Designing a nanobody against an ester cyclase

The target is an ester cyclase from the Terrabacteria group, possibly a single domain of it: MATLDHNKQTVIDFITQAFNDKQPADAVAKYVGPQYIQHDPQSPDGSAAFIQMANGFASQFPQLSIEIKRVIAEGDLVAAHILIHMTPEDRGMAGVEIYRLQDGKIVEHWNVLQPVPETAANANTMF

The starting nanobody, numbered sequentially rather than by an antibody scheme, is: EVQLVESGGGLVQAGGSLRLSCVASGIPWEVLTVAWYRQPPGNERDWVATIYADLEIYADSVKGRFTVSRDNAKNTLYLQMNSLEPEDTATYYCWDILWDIWGQGTLVTVSS

Predicted starting complex, target first:
């Protein structure tokens, strides 16, 4: 029942509400602390920019979904290995979302993203 | 202030090609997530393509015929349109998803 389990659940709930439920402002209000330090070079800093970007993606891709494949946590960091579908039919995008939590709230975010390629050297998938 | 300006539209015969440009100013291009939309005459605006990070995403109706690309040195997004069909006739817009800013549009007419 450690802080790690709570932090993992917080990240799972945040991703689910912000992207799958299409409620990024509510997700920020519940799960994000006084700051949201953004390291994704495609987004401005801060939670207001996150809300605007997430709402924009939901508008453009109303069937966008994120599947969380696994979550690991150590210290104040949580990493989520995810599959993002912009449409139900696309091959999707693999990602690792890393969050730092403080006092049980998200305060910092990093990611790496890679499109799922059409062909691969093995049959194991990226997941 | 962020501005998006489209160009490159015109009249083309079916089977032909056009390349549209979307030039951004007022904010570094690298921080824009830009999509192409089109509005056929008398119809609603339809999504065409998006480029986000290195991911290129296309509507089914244009997949294999249209290609998006960007030139960060020129703050320009391109839409290369090949194998054009009369159904591609529309005003084409670029749009920044993050800032909710639209360009003025460029008209593409594909004659049969």
């Amino acid at each position: 029942m450690a802080t790690l389990d709570h932090n993992k659940q917080t990240v799972i709930d945040f991703i689910t509400q912000a992207f799958n439920d299409k409620q990024p402002a509510d997700a920020v209000a519940k799960y994000v602390g006084p700051q949201y330090i953004q390291h994704d070079p495609q987004s401005p800093d801060g939670s207001a920019a996150f809300i605007q970007m997430a709402n924009g993606f939901a508008s453009q891709f109303p069937q966008l979904s994120i599947e969380i494949k696994r979550v690991i946590a150590e210290g104040d960091l949580v990493a989520a290995h995810i599959l993002i579908h912009m449409t139900p039919e696309d091959r999707g995008m693999a990602g690792v979302e890393i969050y730092r939590l403080q006092d049980g709230k998200i305060v910092e975010h990093w990611n790496v993203l890679q499109p799922v390629p059409e062909t691969a050297a093995n049959a194991n998938t990226m997941f | 202030e962020v501005q998006l300006v489209e160009s490159g539209g015109g009249l083309v015969q079916a089977g032909g090609s056009l390349r549209l440009s979307c030039v951004a100013s007022g904010i570094p291009w690298e921080v824009l997530t830009v999509a192409w939309y089109r509005q056929p005459p008398g119809n609603e605006r339809d999504w065409v393509a998006t480029i986000y990070a290195d991911l290129e995403i296309y509507a089914d109706s244009v997949k294999g015929r249209f290609t998006v690309s960007r030139d960060n040195a020129k703050n320009t997004l391109y839409l290369q349109m090949n194998s054009l069909e009369p159904e591609d006739t529309a005003t084409y817009y670029c749009w920044d998803i993050l800032w909710d800013i639209w360009g003025q549009g460029t008209l593409v007419t594909v004659s049969s």

All structures and binding effects described here come from computation, not from experiment.

Design 1 applies I57F/L98F to the starting nanobody and ranks higher. In CDR2, the binder's Phe57 keeps the isoleucine's contacts with target Phe61 and Met86 and adds Met93. In CDR3, Phe98 still lies against target Pro44 and Met53 and spreads onto Gln42, Ser43 and Ala49. The backbone hydrogen bond to target Gln52 passes from binder position 98 to Ile97. Broad rings probably cover these surfaces better than branched chains, although their separate effects are unresolved here. This design becomes the template for further mutation.

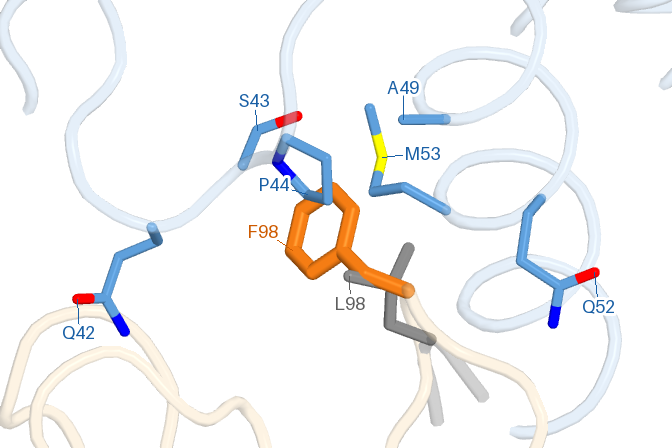
L98F beside target Gln42, Ser43, Pro44, Ala49, Gln52 and Met53, with the old side chain gray, the new one orange and target residues blue. Each close-up shows one of several predicted models, with close polar atoms joined by dashes; the text follows the consensus of the predictions, so the two can differ.

In design 2, F57H is predicted to be harmless, ranking about level with the template. The histidine stays against target Phe61 and Met86, gives up Met93 and forms a hydrogen bond to Asp90. A polar ring seems acceptable where a nonpolar patch borders an acidic residue. With no clear gain, the template keeps phenylalanine.

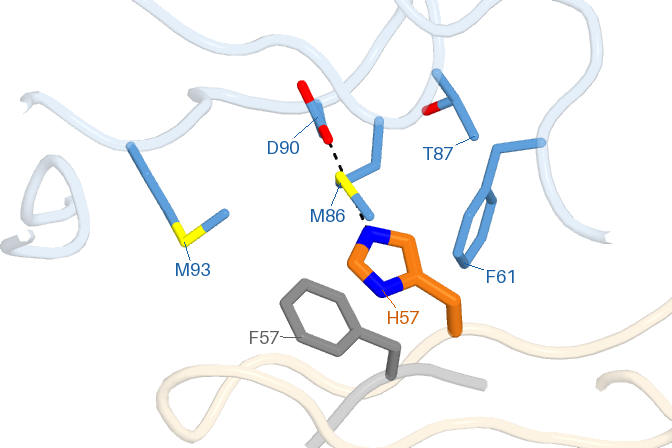
F57H with target Phe61, Met86, Thr87, Asp90 and Met93.

Design 3 carries V31L in CDR1 and is superior by the score. Valine only grazes target Pro41 and Gln42, whereas leucine rests on Pro41. The binder's Thr33 and the backbone of its Leu32 now hydrogen-bond to target Gln42, and framework Tyr37 bonds to target Gln60, while binder Tyr52 loses its packing on Gln42. The longer side chain may help seat CDR1 against this target loop. Leu31 joins the template.

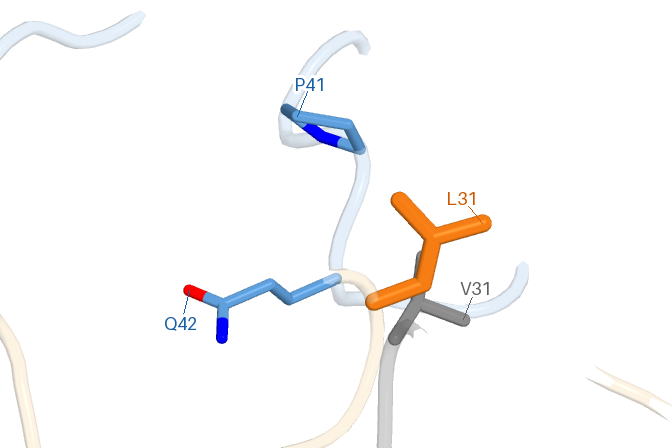
V31L next to target Pro41 and Gln42.

The CDR3 mutation D100Y, in design 4, is predicted to be harmful. Tyrosine lies against target Gln52, as aspartate does. The binder's Phe98 gains contact with target Phe57, but its Ile97 loses the backbone hydrogen bond to Gln52. The bulky ring finds no new partner and may disturb the way CDR3 meets the target helix. Asp100 stays.

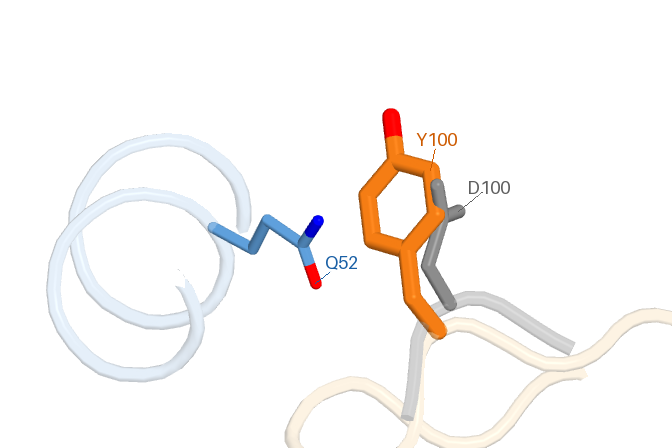
D100Y alongside target Gln52.

Design 5 restores the original isoleucine with F57I and ranks lower. Both side chains touch target Phe61 and Met86 in this setting, so the differences lie elsewhere. Binder Tyr52 trades target Met93 for Met86, binder Leu55 leaves target Pro115, and framework Tyr37 loses its hydrogen bond to target Gln60. Since histidine is tolerated, a flat ring at binder position 57 may help position its neighbors. The template is unchanged.

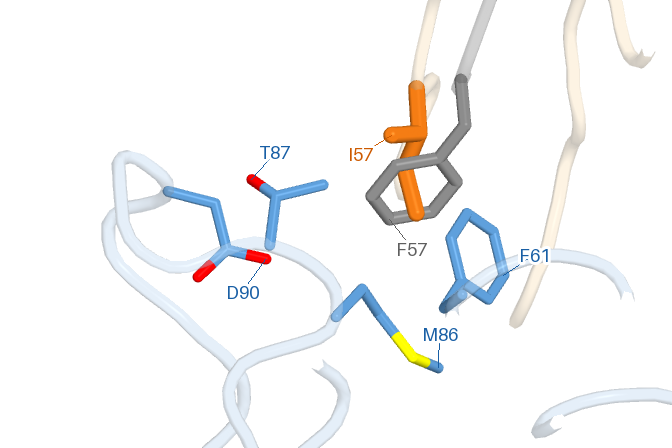
F57I among target Phe61, Met86, Thr87 and Asp90.

With L31W/T33Q/T50L, design 6 is far inferior by the score. The binder shifts on the target, and its Trp31 lands on Pro44 instead of Pro41. Binder Gln33 still hydrogen-bonds to target Gln42, but Leu50 lacks the threonine hydroxyl that bonds to target Gln60 and merely brushes Met86. Framework Trp47 also leaves Gln60, and the shift brings binder Lys63 near the like charge of target Arg91. Added bulk and a lost polar contact could both contribute, and all three mutations are discarded.

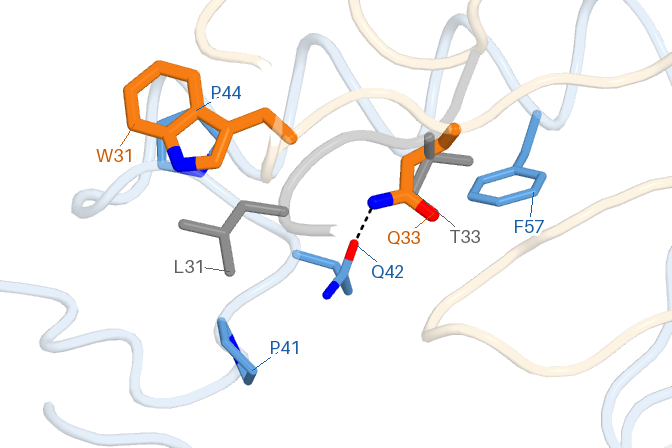
L31W and T33Q with target Pro41, Gln42, Pro44 and Phe57.

Design 7 combines Y52K/F57Y/D100W and ranks far lower. The model cannot place this binder reliably, so there are no new contacts to interpret. In the template, binder Tyr52 sits on target Phe57, Met93 and Leu113, where a charged lysine would be expected to fit poorly. That is only one possible cause, since binder positions 57 and 100 also grow larger. The template stands.

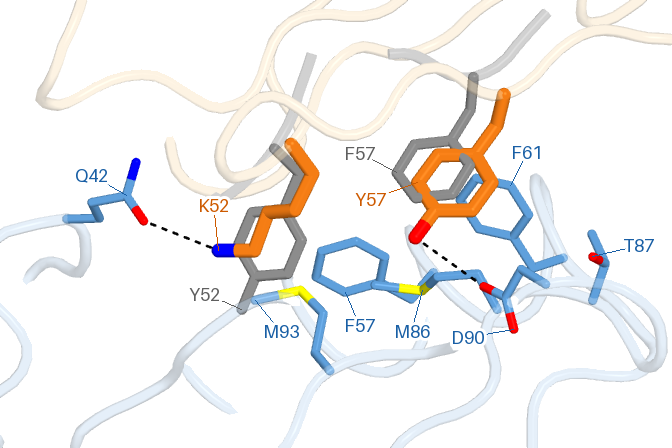
Y52K and F57Y, shown with target Gln42, Phe57, Phe61, Met86 and Met93.

For design 8, T33V is predicted to be harmful. Valine has nearly the shape of threonine, but with a methyl in place of the hydroxyl it can only pack against target Gln42, not hydrogen-bond to it. Binder Tyr52 moves off target Met93 toward Gln42 and Asp40, and the backbone of binder Glu30 gains a bond to Gln42. A branched, wholly nonpolar group may be awkward beside this amide, though that does not make the hydroxyl indispensable. Thr33 is retained.

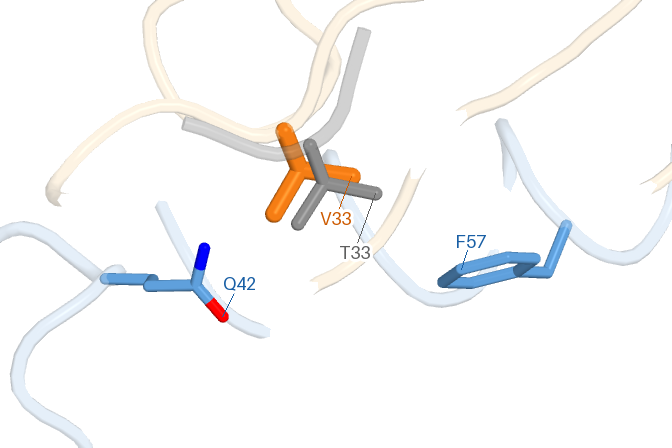
T33V near target Gln42 and Phe57.

Design 9, Y52L/F57N, falls far below the template in rank. The binder's Leu52 touches target Phe57 and Met86 but no longer reaches Met93 or Leu113. Its Asn57 keeps target Phe61 and loses Met86, and framework Trp47 comes away from Phe61. Replacing both CDR2 rings with smaller side chains probably leaves the target's hydrophobic patch poorly covered, so neither mutation is kept.

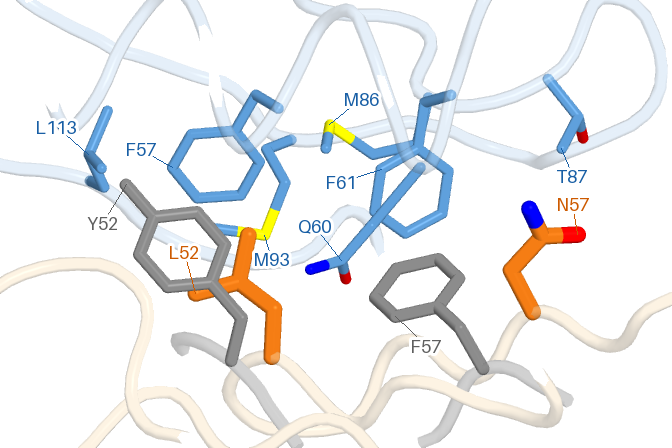
Y52L and F57N facing target Phe57, Phe61, Met86, Met93 and Leu113.

The pair T33Y/T50Q in design 10 is predicted to be very harmful, and no dependable binding arrangement emerges. In the template, these two binder threonines hydrogen-bond to target Gln42 and Gln60, respectively. Both replacements can also form hydrogen bonds, but they are much longer. Crowding is a plausible explanation that cannot be checked without a reliable structure. The template keeps both threonines.

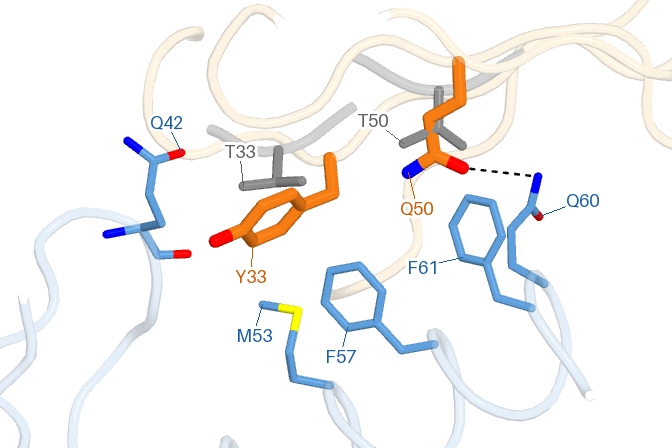
T33Y and T50Q with target Gln42, Met53, Phe57, Gln60 and Phe61.

Design 11 introduces L32R/T50S/F98I and is much inferior by the score. The binder's Ser50 preserves the hydrogen bond to target Gln60. Its Ile98 keeps target Ser43 and Met53 but exchanges Gln42 for Phe57. Target Gln42 also loses its hydrogen bonds to binder positions 32 and 33, with Arg32 hardly reaching it, and binder Ile97 loses its bond to target Gln52. A looser hold on the Gln42 loop may explain the drop, though no single mutation can be blamed. None is adopted.

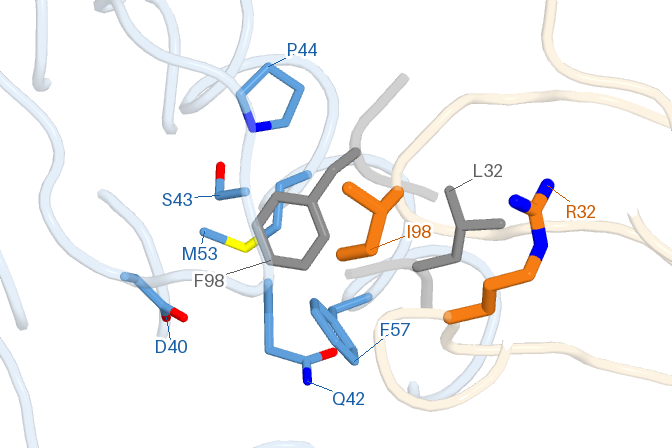
F98I and L32R around target Asp40, Gln42, Ser43, Pro44, Met53 and Phe57.

In design 12, L55F/F57I ranks lower. Binder Phe55 covers the same target residues as leucine, Met93 and Pro115, and binder Ile57 remains on target Phe61 and Met86. In CDR1, Leu31 leaves target Pro41 and Thr33 loses its bond to target Gln42. F57I is already unfavorable alone, so the result says little about Phe55 except that it does not rescue the design. The template remains as it is.

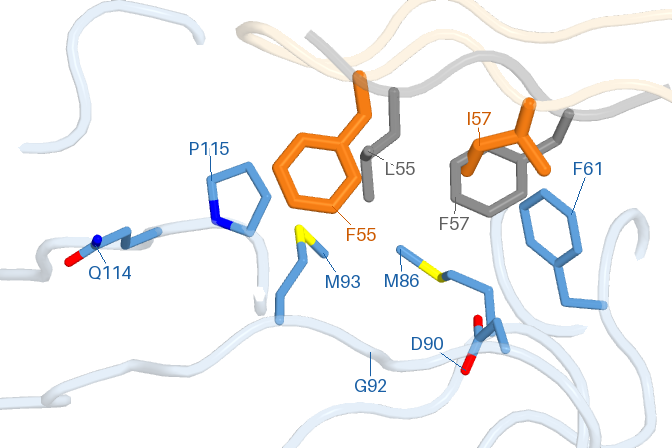
L55F and F57I against target Phe61, Met86, Gly92, Met93 and Pro115.

Design 13, with L32S/I97Y/F98Q, is predicted to be strongly harmful. Binder Tyr97 keeps the isoleucine's contacts, adds target Met53 and hydrogen-bonds to target Gln60, while binder Ser32 bonds to target Gln42. However, Gln98 touches only target Pro44, abandoning the phenylalanine's contacts with Gln42, Ser43 and Met53. Binder Leu31 and Thr33 lose their partners too. The new polar contacts apparently cannot offset these losses, and the set is dropped.

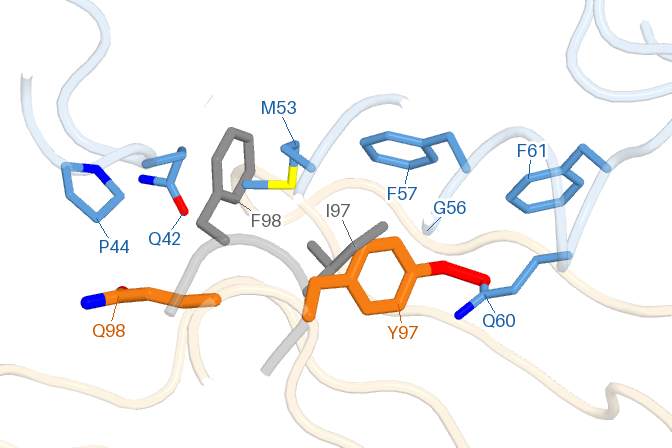
I97Y and F98Q with target Gln42, Pro44, Met53, Gly56, Phe57 and Gln60.

T50S/F57L makes design 14 inferior by the score. The direct contacts survive: binder Ser50 bonds to target Gln60, and binder Leu57 touches target Phe61 and Met86. Nearby, though, binder Tyr52 loses target Leu113 and binder Leu55 loses target Pro115. This resembles the effect of F57I and fits the idea that a ring supports the rest of CDR2, although the serine may share responsibility. Neither mutation enters the template.

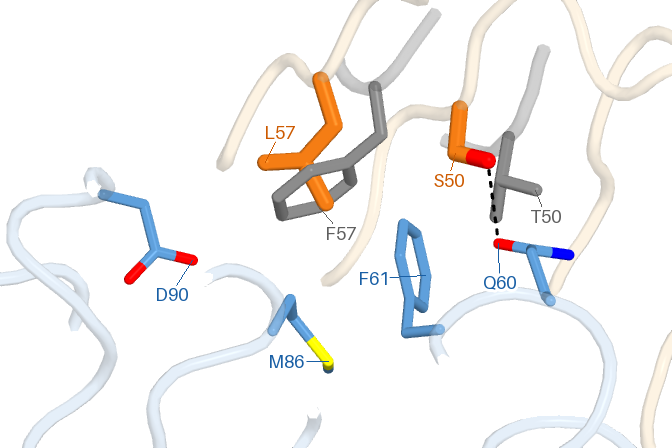
F57L and T50S beside target Gln60, Phe61, Met86 and Asp90.

Design 15 carries Y52W/W99R and ranks higher. The binder's Trp52 keeps the tyrosine's contacts with target Phe57, Met93 and Leu113 and extends to Met86. In CDR3, Arg99 lies against target Pro44 as tryptophan does, and in CDR1 the Glu30 backbone gains a hydrogen bond to target Gln42. The larger indole plausibly fills the hydrophobic patch more completely, but its effect is not separated from that of the arginine. Both mutations pass into the template.

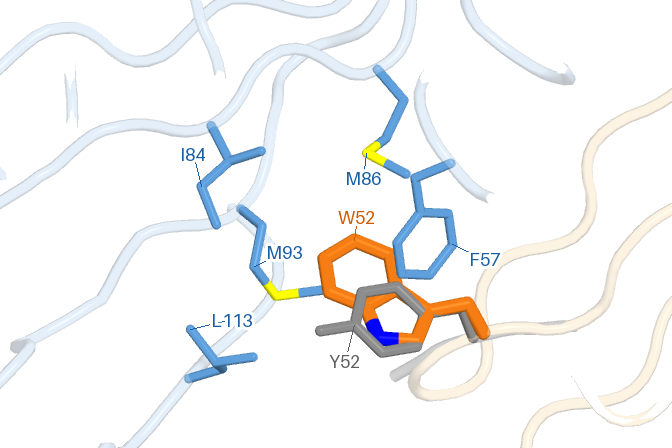
Y52W amid target Phe57, Ile84, Met86, Met93 and Leu113.

In design 16, the CDR2 mutations A53Y/L55M/E56T are predicted to be helpful. Binder Ala53 makes only glancing contact with target Met93 and Pro115, whereas Tyr53 lies against Met93 and Leu113. The flexible Met55 retains target Met93 and Pro115 and adds Gly92. Binder position 56 has no persistent partner before or after. Elsewhere, binder Thr33 reaches target Phe57, and binder Phe57 reaches target Asp90. Wider coverage around Met93 is a likely source of the gain, and this design becomes the template.

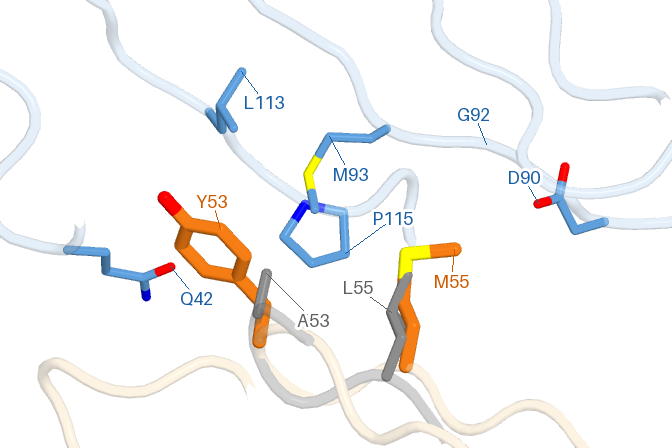
L55M and A53Y with target Gln42, Gly92, Met93, Leu113 and Pro115.

Design 17 makes the mutation L31E and is essentially tied with the template by the score. Glutamate rests on target Pro41 just as leucine does, and the other contacts are unchanged. Its methylene groups can presumably meet the proline while the charge stays in water. Read together with V31L, this suggests that reach matters more here than a nonpolar tip. Leu31 stays.

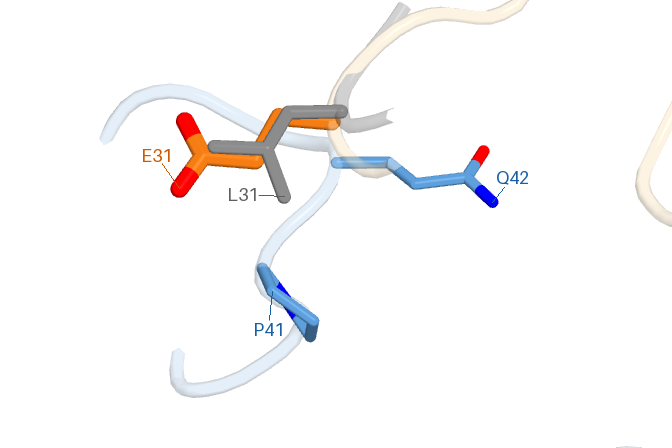
L31E by target Pro41 and Gln42.

Design 18 changes CDR1 by W29V/L32M/T33A and ranks higher. Binder position 29 has no lasting target contact in either form, and Met32 only skims target Gln42. Ala33 gives up the hydrogen bond to Gln42 and most of its contact with target Phe57. Binder Trp52 now bonds to Gln42 instead, and Tyr53 packs against it. Framework Trp47 replaces Tyr37 as a hydrogen-bond partner of target Gln60, while binder Leu31 and Phe98 lose target Pro41 and Pro44, respectively. The mutated residues' own contacts do not explain the gain. Alanine, smaller than the valine of design 8, may let CDR2 approach Gln42, but it is not tested alone. All three mutations are kept.

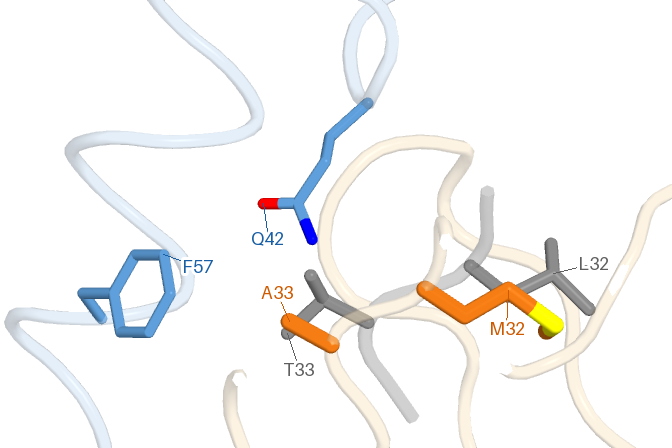
T33A and L32M near target Gln42 and Phe57.

Design 18 is the best overall, ranking far above the starting nanobody with a confidently predicted interface. Its sequence is: EVQLVESGGGLVQAGGSLRLSCVASGIPVELMAVAWYRQPPGNERDWVATIWYDMTFYADSVKGRFTVSRDNAKNTLYLQMNSLEPEDTATYYCWDIFRDIWGQGTLVTVSS

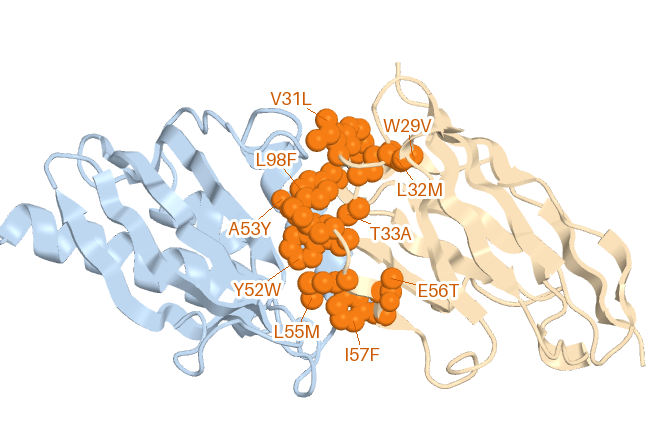
The whole final complex, with the target pale blue, the binder pale orange and the side chains that differ from the start as orange spheres.

The predictions favor a binder that covers the target's hydrophobic patch of Phe57, Phe61, Met86, Met93, Leu113 and Pro115 with large CDR2 side chains. The best combination has tryptophan at binder position 52, tyrosine at 53, methionine at 55 and a flat ring at 57, where phenylalanine and histidine rank alike. In CDR3, it has Phe98 spanning target Gln42, Ser43, Met53 and Phe57, Ile97 on target Gly56 and Phe57, and Arg99 on target Pro44.

The target's glutamines supply the polar anchors. Gln60 pairs with the binder's small Thr50 and framework Trp47. Gln52 bonds to the backbone of binder Ile97, with Asp100 alongside. Gln42 takes a hydrogen bond from binder Thr33 or, in the best design, from Trp52. Binder position 31 favors leucine over valine and tolerates glutamate.

The clearest things to avoid in the binder, each predicted to be harmful alone, are isoleucine at 57, valine at 33 and tyrosine at 100. Designs that enlarge positions 33 and 50 together, or remove the ring at 52 or 98, rank far lower, though each of these carries several mutations.